Engineer: The site on this bacterial DUF3800 domain-containing protein mixes hydrophobic strands with charged loops, so a binder has to cover nonpolar surface while accommodating the charges around it.

The target is: MSDDTTLGGYQDVHDRPPAFGGPDGRAYSVAVYVDESPDADGRFGAALLFVQWSVEGDRVVSHLESPYLTFADTPQRAEADLRQLSLVEVKRHLDAVVAANAEHPDW

The starting 70-residue minibinder is: NNLTPSQRDDAEFMRLVRAIARVYRRIRRKRGTESTSEDERELERLLKRLLRVAERLGVSAGGKEALIYQ

Structure prediction before any mutation:
Amino acid sequence: MSDDTTLGGYQDVHDRPPAFGGPDGRAYSVAVYVDESPDADGRFGAALLFVQWSVEGDRVVSHLESPYLTFADTPQRAEADLRQLSLVEVKRHLDAVVAANAEHPDW
Amino acid sequence: NNLTPSQRDDAEFMRLVRAIARVYRRIRRKRGTESTSEDERELERLLKRLLRVAERLGVSAGGKEALIYQ
């Protein structure tokens, strides 16, 4: 895949997770989570995971999770659908999650 | 299979982040009802491994050079 404007495309082109600056001034690296336990309708959800780095970038401070963003009949399809998100959409989700976590830190 | 070193490290990064999320959820589920000390040790081990992989990928030095948006 030569298109690097999606989450999956970026990883395929650059061989590393994408990273974003958050509204809090920290760097975040992006990964994918797939729930292998189906919901009541037999569907599997996938969500973004954001690894929060220290300001110096030399240790992991926390991780943040988006809500489930894609759902499919298999975990593999749910993950594939999530990888199709544009990097702009991924950044939007990051900003929302960082803002929400500032009120209720989990880590 | 025929992954480059960077591709192997990227896959390892993703695997570690998923494992960390699972351990964290297990700790949250057990909170107040079961011991979590072994889970916490596992979490610490996973975080250390993640840092080492991230350093090889060049993302741990603040990630600033790899930032897509600021």

Analyst: All structures and binding outcomes here are computed predictions, not measurements. The binder lays two helices across the target's strands, and its terminal loop reaches target Phe20.

Engineer: Is binding increased, decreased or unchanged by p.Arg25His + p.Ala61Leu in the binder?

Analyst: Predicted binding is decreased. In helix 1, binder Arg25 hydrogen-bonds to target Tyr33 and pairs with target Glu65, while binder loop residue Ala61 makes little contact. Shorter, mostly neutral histidine probably loses that salt bridge, but the candidate cannot be placed reliably. The start remains the running best.

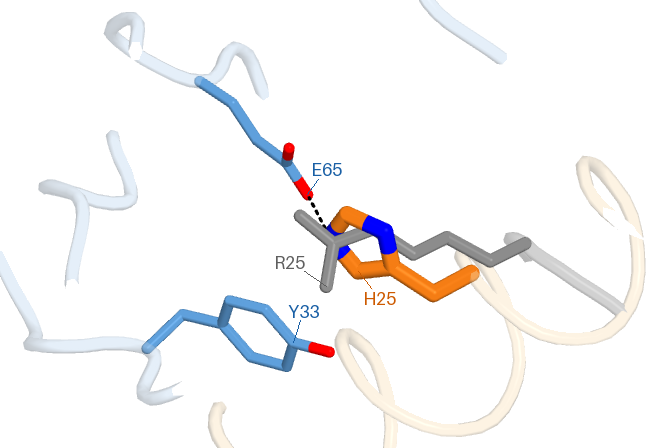
Binder p.Arg25His beside target Tyr33 and Glu65, with the old side chain gray, the new orange and target residues blue. Throughout, dashed lines are the polar contacts of just the one model drawn; the text goes by what most predictions agree on, which may be fewer bonds.

Engineer: How does p.Leu51Glu affect affinity?

Analyst: Predicted affinity increases. Leucine in helix 2 rests against target Asp58, whereas glutamate forms a salt bridge with target Arg59 and a hydrogen bond to the target's Val60 backbone. A carboxylate seems to suit this polar loop, and the substitution is kept.

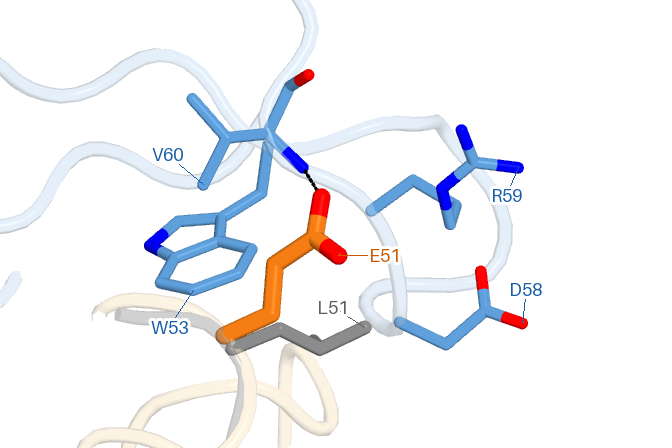
Binder p.Leu51Glu with target Trp53, Asp58, Arg59 and Val60.

Engineer: Does p.Arg25Val + p.Ser60Gly make the association less stable?

Analyst: Yes, it is predicted to, so neither is kept. No dependable pose emerges. Valine cannot replace binder Arg25's polar links to target Glu65 and Tyr68, and glycine removes the loop side chain touching target Trp53. Either could matter.

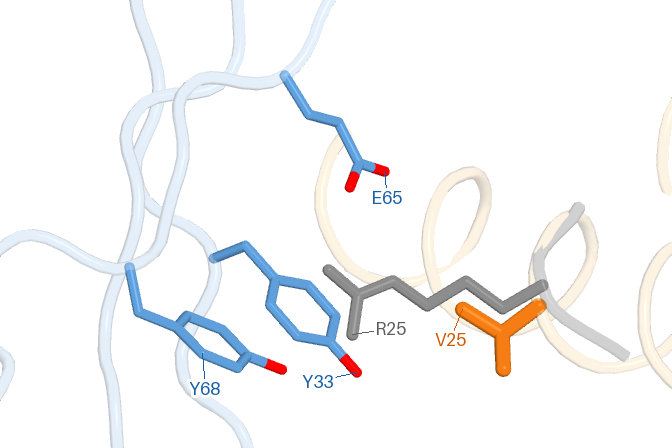
Binder p.Arg25Val, laid onto the earlier pose, with target Tyr33, Glu65 and Tyr68.

Engineer: How would you classify binding with p.Leu47His + p.Leu57Asp?

Analyst: Essentially unchanged in the prediction. In helix 2, histidine retains contact with target Val60 and hydrogen-bonds to target His63, while aspartate turns a marginal contact into a salt bridge with target Arg16. The pose shifts, however, and lost helix 1 contacts may offset those gains. The running best stands.

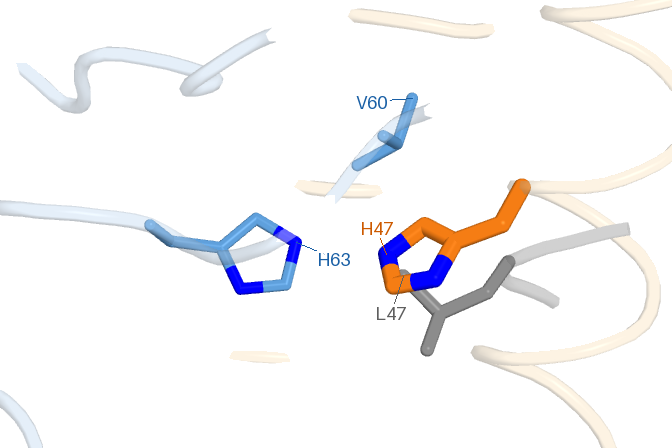
Binder p.Leu47His with target Val60 and His63.

Engineer: What happens to affinity with p.Val17Ile + p.Ile68Leu?

Analyst: Computed affinity decreases, and both are dropped. Binder Val17 faces target Ala31, Leu49 and Val51, while binder Ile68 nestles among target Tyr10, Pro18, Phe20 and Leu87. Extra bulk or altered branching may fit poorly, though there is no trustworthy pose to check.

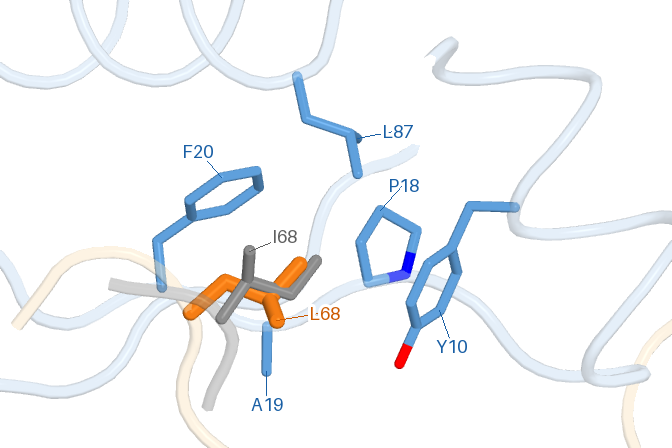
Binder p.Ile68Leu with target Tyr10, Pro18, Ala19, Phe20 and Leu87.

Engineer: Is the complex less stable with p.Leu47Met + p.Ala61Lys?

Analyst: No, it is modelled as more stable, and both join the running best. Methionine meets target Val60 as leucine does, and binder position 61 goes from a backbone hydrogen bond with target Gly57 to merely grazing it. These contacts do not explain the gain.

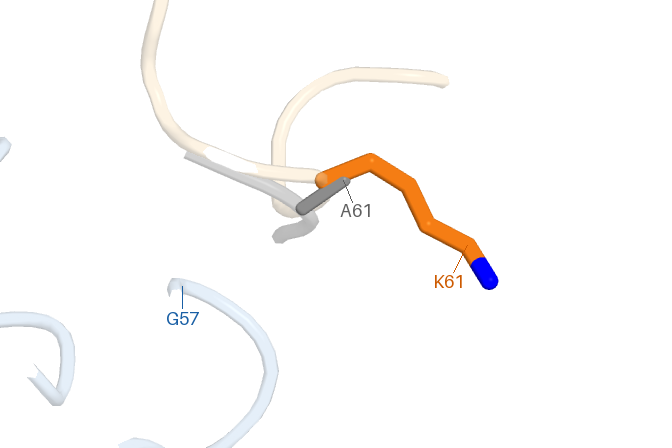
Binder p.Ala61Lys with target Gly57.

Engineer: Does binding rise, fall or hold with p.Gly62Arg?

Analyst: Predicted binding falls. The loop glycine only brushes target Gly57, but arginine lies against target Arg16, suggesting charge repulsion. The binder's tail also loses contacts with target Leu87 and Val88. Glycine stays.

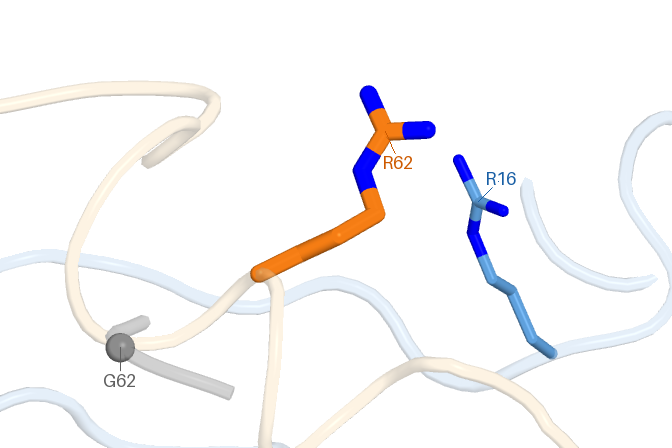
Binder p.Gly62Arg with target Arg16, the old binder laid onto the new pose.

Engineer: Evaluate the effect of p.Arg25Trp + p.Ala66Gly on affinity.

Analyst: Predicted affinity drops sharply, so neither carries forward. Tryptophan still touches target Tyr33 but forfeits arginine's links to target Glu65 and Tyr68, and binder Glu51 loses its salt bridge. Binder loop position 66 stays peripheral, so lost polar pairing seems the likelier cause.

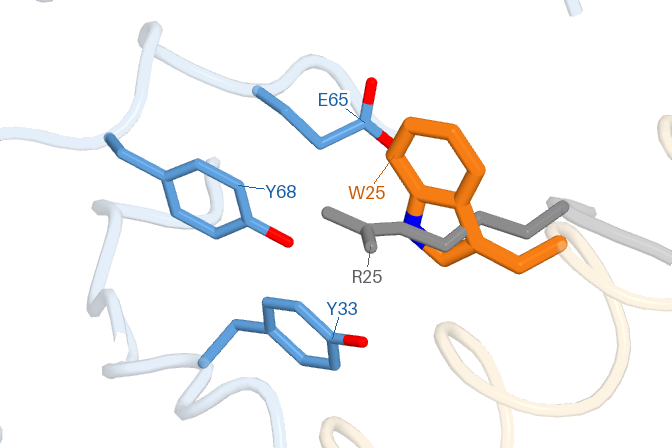
Binder p.Arg25Trp with target Tyr33, Glu65 and Tyr68.

Engineer: Does p.Met47Val + p.Leu67Lys destabilize the association?

Analyst: No, modelled stability is about the same. Valine still reaches target Val60, while lysine gives up the loop leucine's contact with target Phe20, which appears dispensable in this candidate. Neither is adopted.

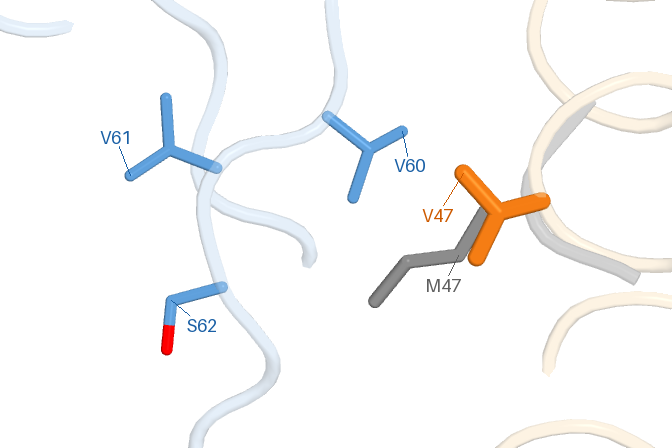
Binder p.Met47Val with target Val60, Val61 and Ser62.

Engineer: How do you classify p.Tyr24Ser + p.Leu50Ile?

Analyst: Binding is predicted to decrease. Serine trades the helix 1 ring's packing against target His63 for a hydrogen bond. In helix 2, isoleucine keeps target Val60 but loses target Val51. Thinner hydrophobic coverage may be responsible, and both are set aside.

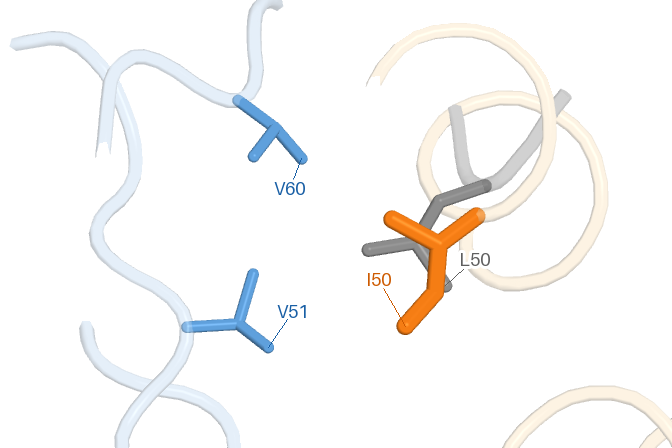
Binder p.Leu50Ile with target Val51 and Val60.

Engineer: What does p.Met14Ile + p.Tyr24Leu do to affinity?

Analyst: Expected affinity decreases greatly, leaving the running best in place. Binder Met14 spans target Gln11, Pro17 and Ala31, and binder Tyr24 leans on target His63. Branched replacements may fit these helix 1 sites badly, but the candidate has no credible placement, and neither substitution is isolated.

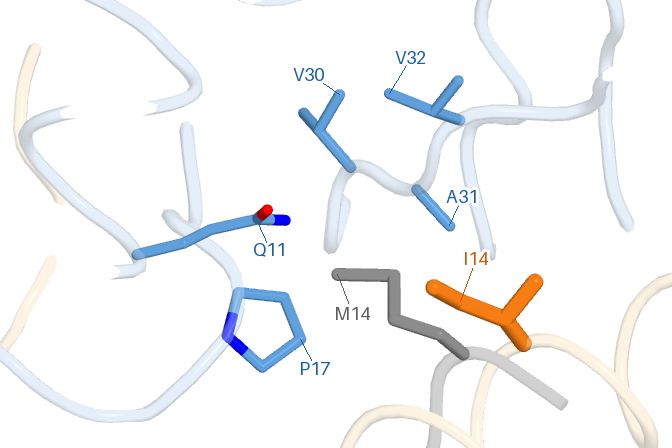
Binder p.Met14Ile with target Gln11, Pro17, Val30, Ala31 and Val32.

Engineer: Does p.Met47Glu + p.Tyr69His make the complex less stable?

Analyst: No, predicted stability improves, and both are kept. Glutamate maintains contact with target Val60, while histidine abandons the tail tyrosine's contacts with target Phe20, Gly21, Leu87, Val88 and Lys91. Binder Tyr24 newly meets target Trp107, but the contacts offer no clear explanation.

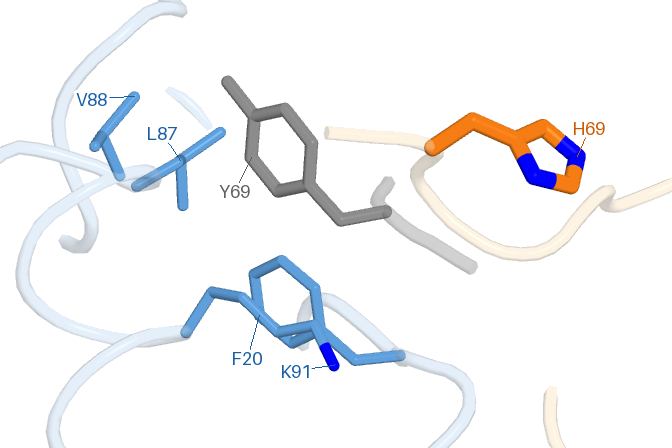
Binder p.Tyr69His with target Phe20, Leu87, Val88 and Lys91.

Engineer: Is binding increased, decreased or unchanged with p.Gln7Tyr + p.Glu51Ile?

Analyst: Greatly decreased in the prediction, so both are discarded. Isoleucine cannot reproduce binder Glu51's polar bonds to target Arg59 and Val60, and tyrosine adds bulk where helix 1 meets target Asp15. With the pose uncertain, either cause is an inference.

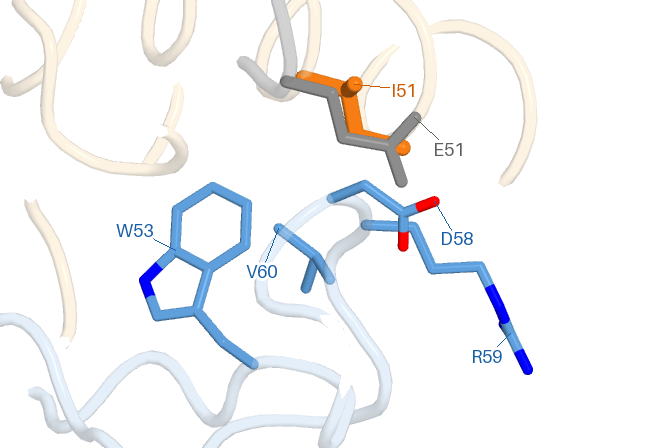
Binder p.Glu51Ile with target Trp53, Asp58, Arg59 and Val60.

Engineer: How does affinity respond to p.Ile20Glu + p.Glu47Ile?

Analyst: Computed affinity decreases. Binder position 20 goes from skimming target His63 to hydrogen-bonding with it, and position 47 still meets target Val60. The pose shifts, and helix 1 loses contacts with target Asp15, Ser29 and Ala31, perhaps outweighing its new ones. Neither is retained.

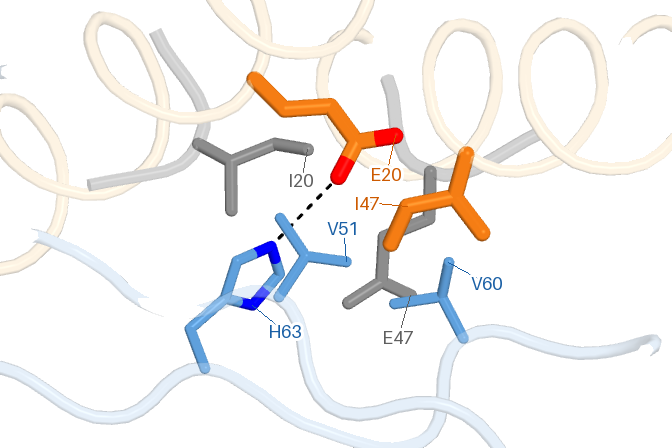
Binder p.Ile20Glu + p.Glu47Ile with target Val51, Val60 and His63.

Engineer: Is the association less stable with p.Val17Ala + p.Glu47Met?

Analyst: No, it is predicted to be more stable, and this candidate becomes the running best. Alanine largely withdraws from target Ala31, Leu49 and Val51, while binder Phe13 gains contact with that valine. Methionine reaches target Ser62 as well as Val60. The helices may settle better, though neither substitution earns the credit alone.

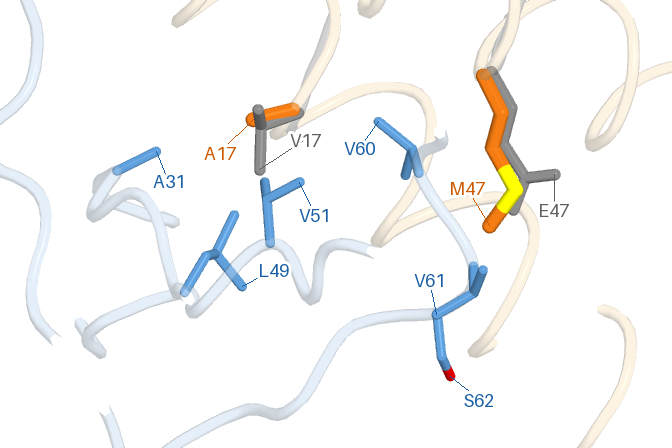
Binder p.Val17Ala + p.Glu47Met with target Ala31, Leu49, Val51, Val60, Val61 and Ser62.

Engineer: Classify the effect of p.Arg18Met + p.Arg22His on binding.

Analyst: Predicted binding is about unchanged. In helix 1, methionine exchanges arginine's bonds to target Glu79 and the target's Val32 backbone for contact with target Tyr33, which binder position 22 touches either way. The new packing may compensate. Both arginines stay.

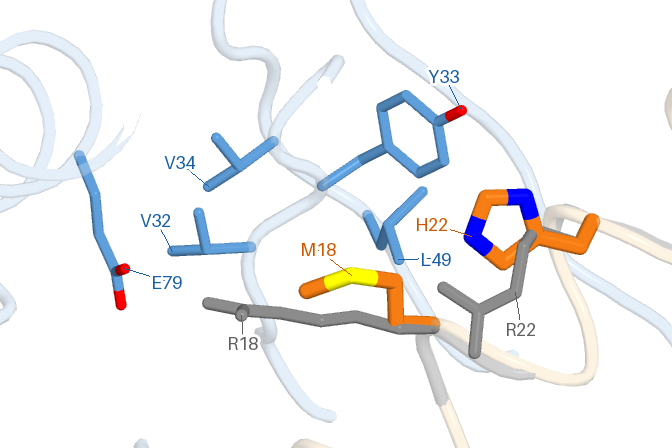
Binder p.Arg18Met + p.Arg22His with target Val32, Tyr33, Val34, Leu49 and Glu79.

Engineer: How does p.Asp10Glu + p.Arg22Lys affect affinity?

Analyst: There is no discernible predicted effect. Glutamate loses aspartate's hydrogen bond to target Gln11 but stays against target Asp15 and Arg16, and lysine still meets target Tyr33. Preserving charge and packing on helix 1 seems sufficient. Neither is adopted.

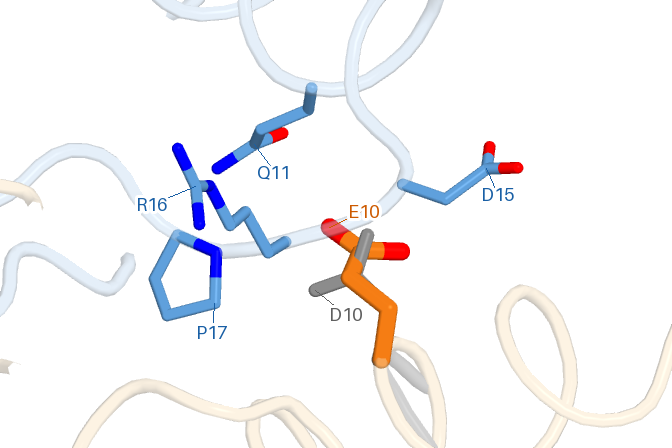
Binder p.Asp10Glu with target Gln11, Asp15, Arg16 and Pro17.

Engineer: Which candidate is best overall?

Analyst: The one carrying p.Val17Ala + p.Leu47Met + p.Leu51Glu + p.Ala61Lys + p.Tyr69His, which has a confidently modelled interface and far better predicted binding than the start.

Its sequence is: NNLTPSQRDDAEFMRLARAIARVYRRIRRKRGTESTSEDERELERLMKRLERVAERLGVSKGGKEALIHQ

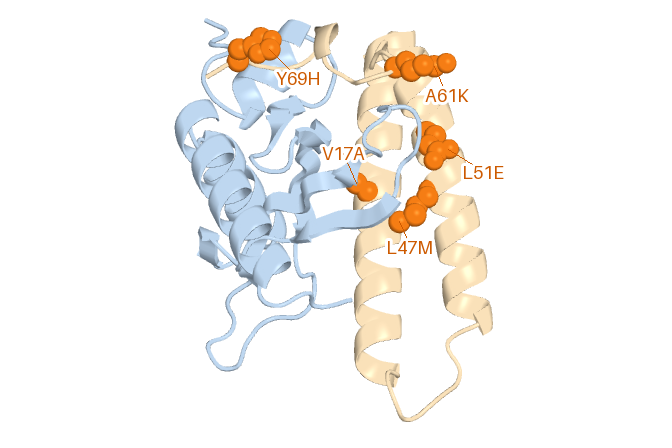
The final complex, with the target pale blue, the binder pale orange and side chains differing from the start as orange spheres.

Engineer: What does this target want from a binder?

Analyst: The predictions favor a hydrophobic center with matched charges around it. Binder Phe13, Met14, Met47 and Leu50 cover the target's strands and neighboring loops, aromatic binder Tyr24 meets target His63, and binder Ile68 tucks against target Phe20. Binder position 47 tolerates varied side chains, and small Ala17 does well alongside Met47.

The clearest preference is for glutamate at binder position 51, facing target Arg59. The predictions also favor long, positive binder Arg25 near target Glu65, although every replacement comes with a second substitution. They disfavor arginine at binder position 62 beside target Arg16 and, on paired evidence only, removing the ring at binder position 24 or reshaping the side chains at 14, 50 and 68.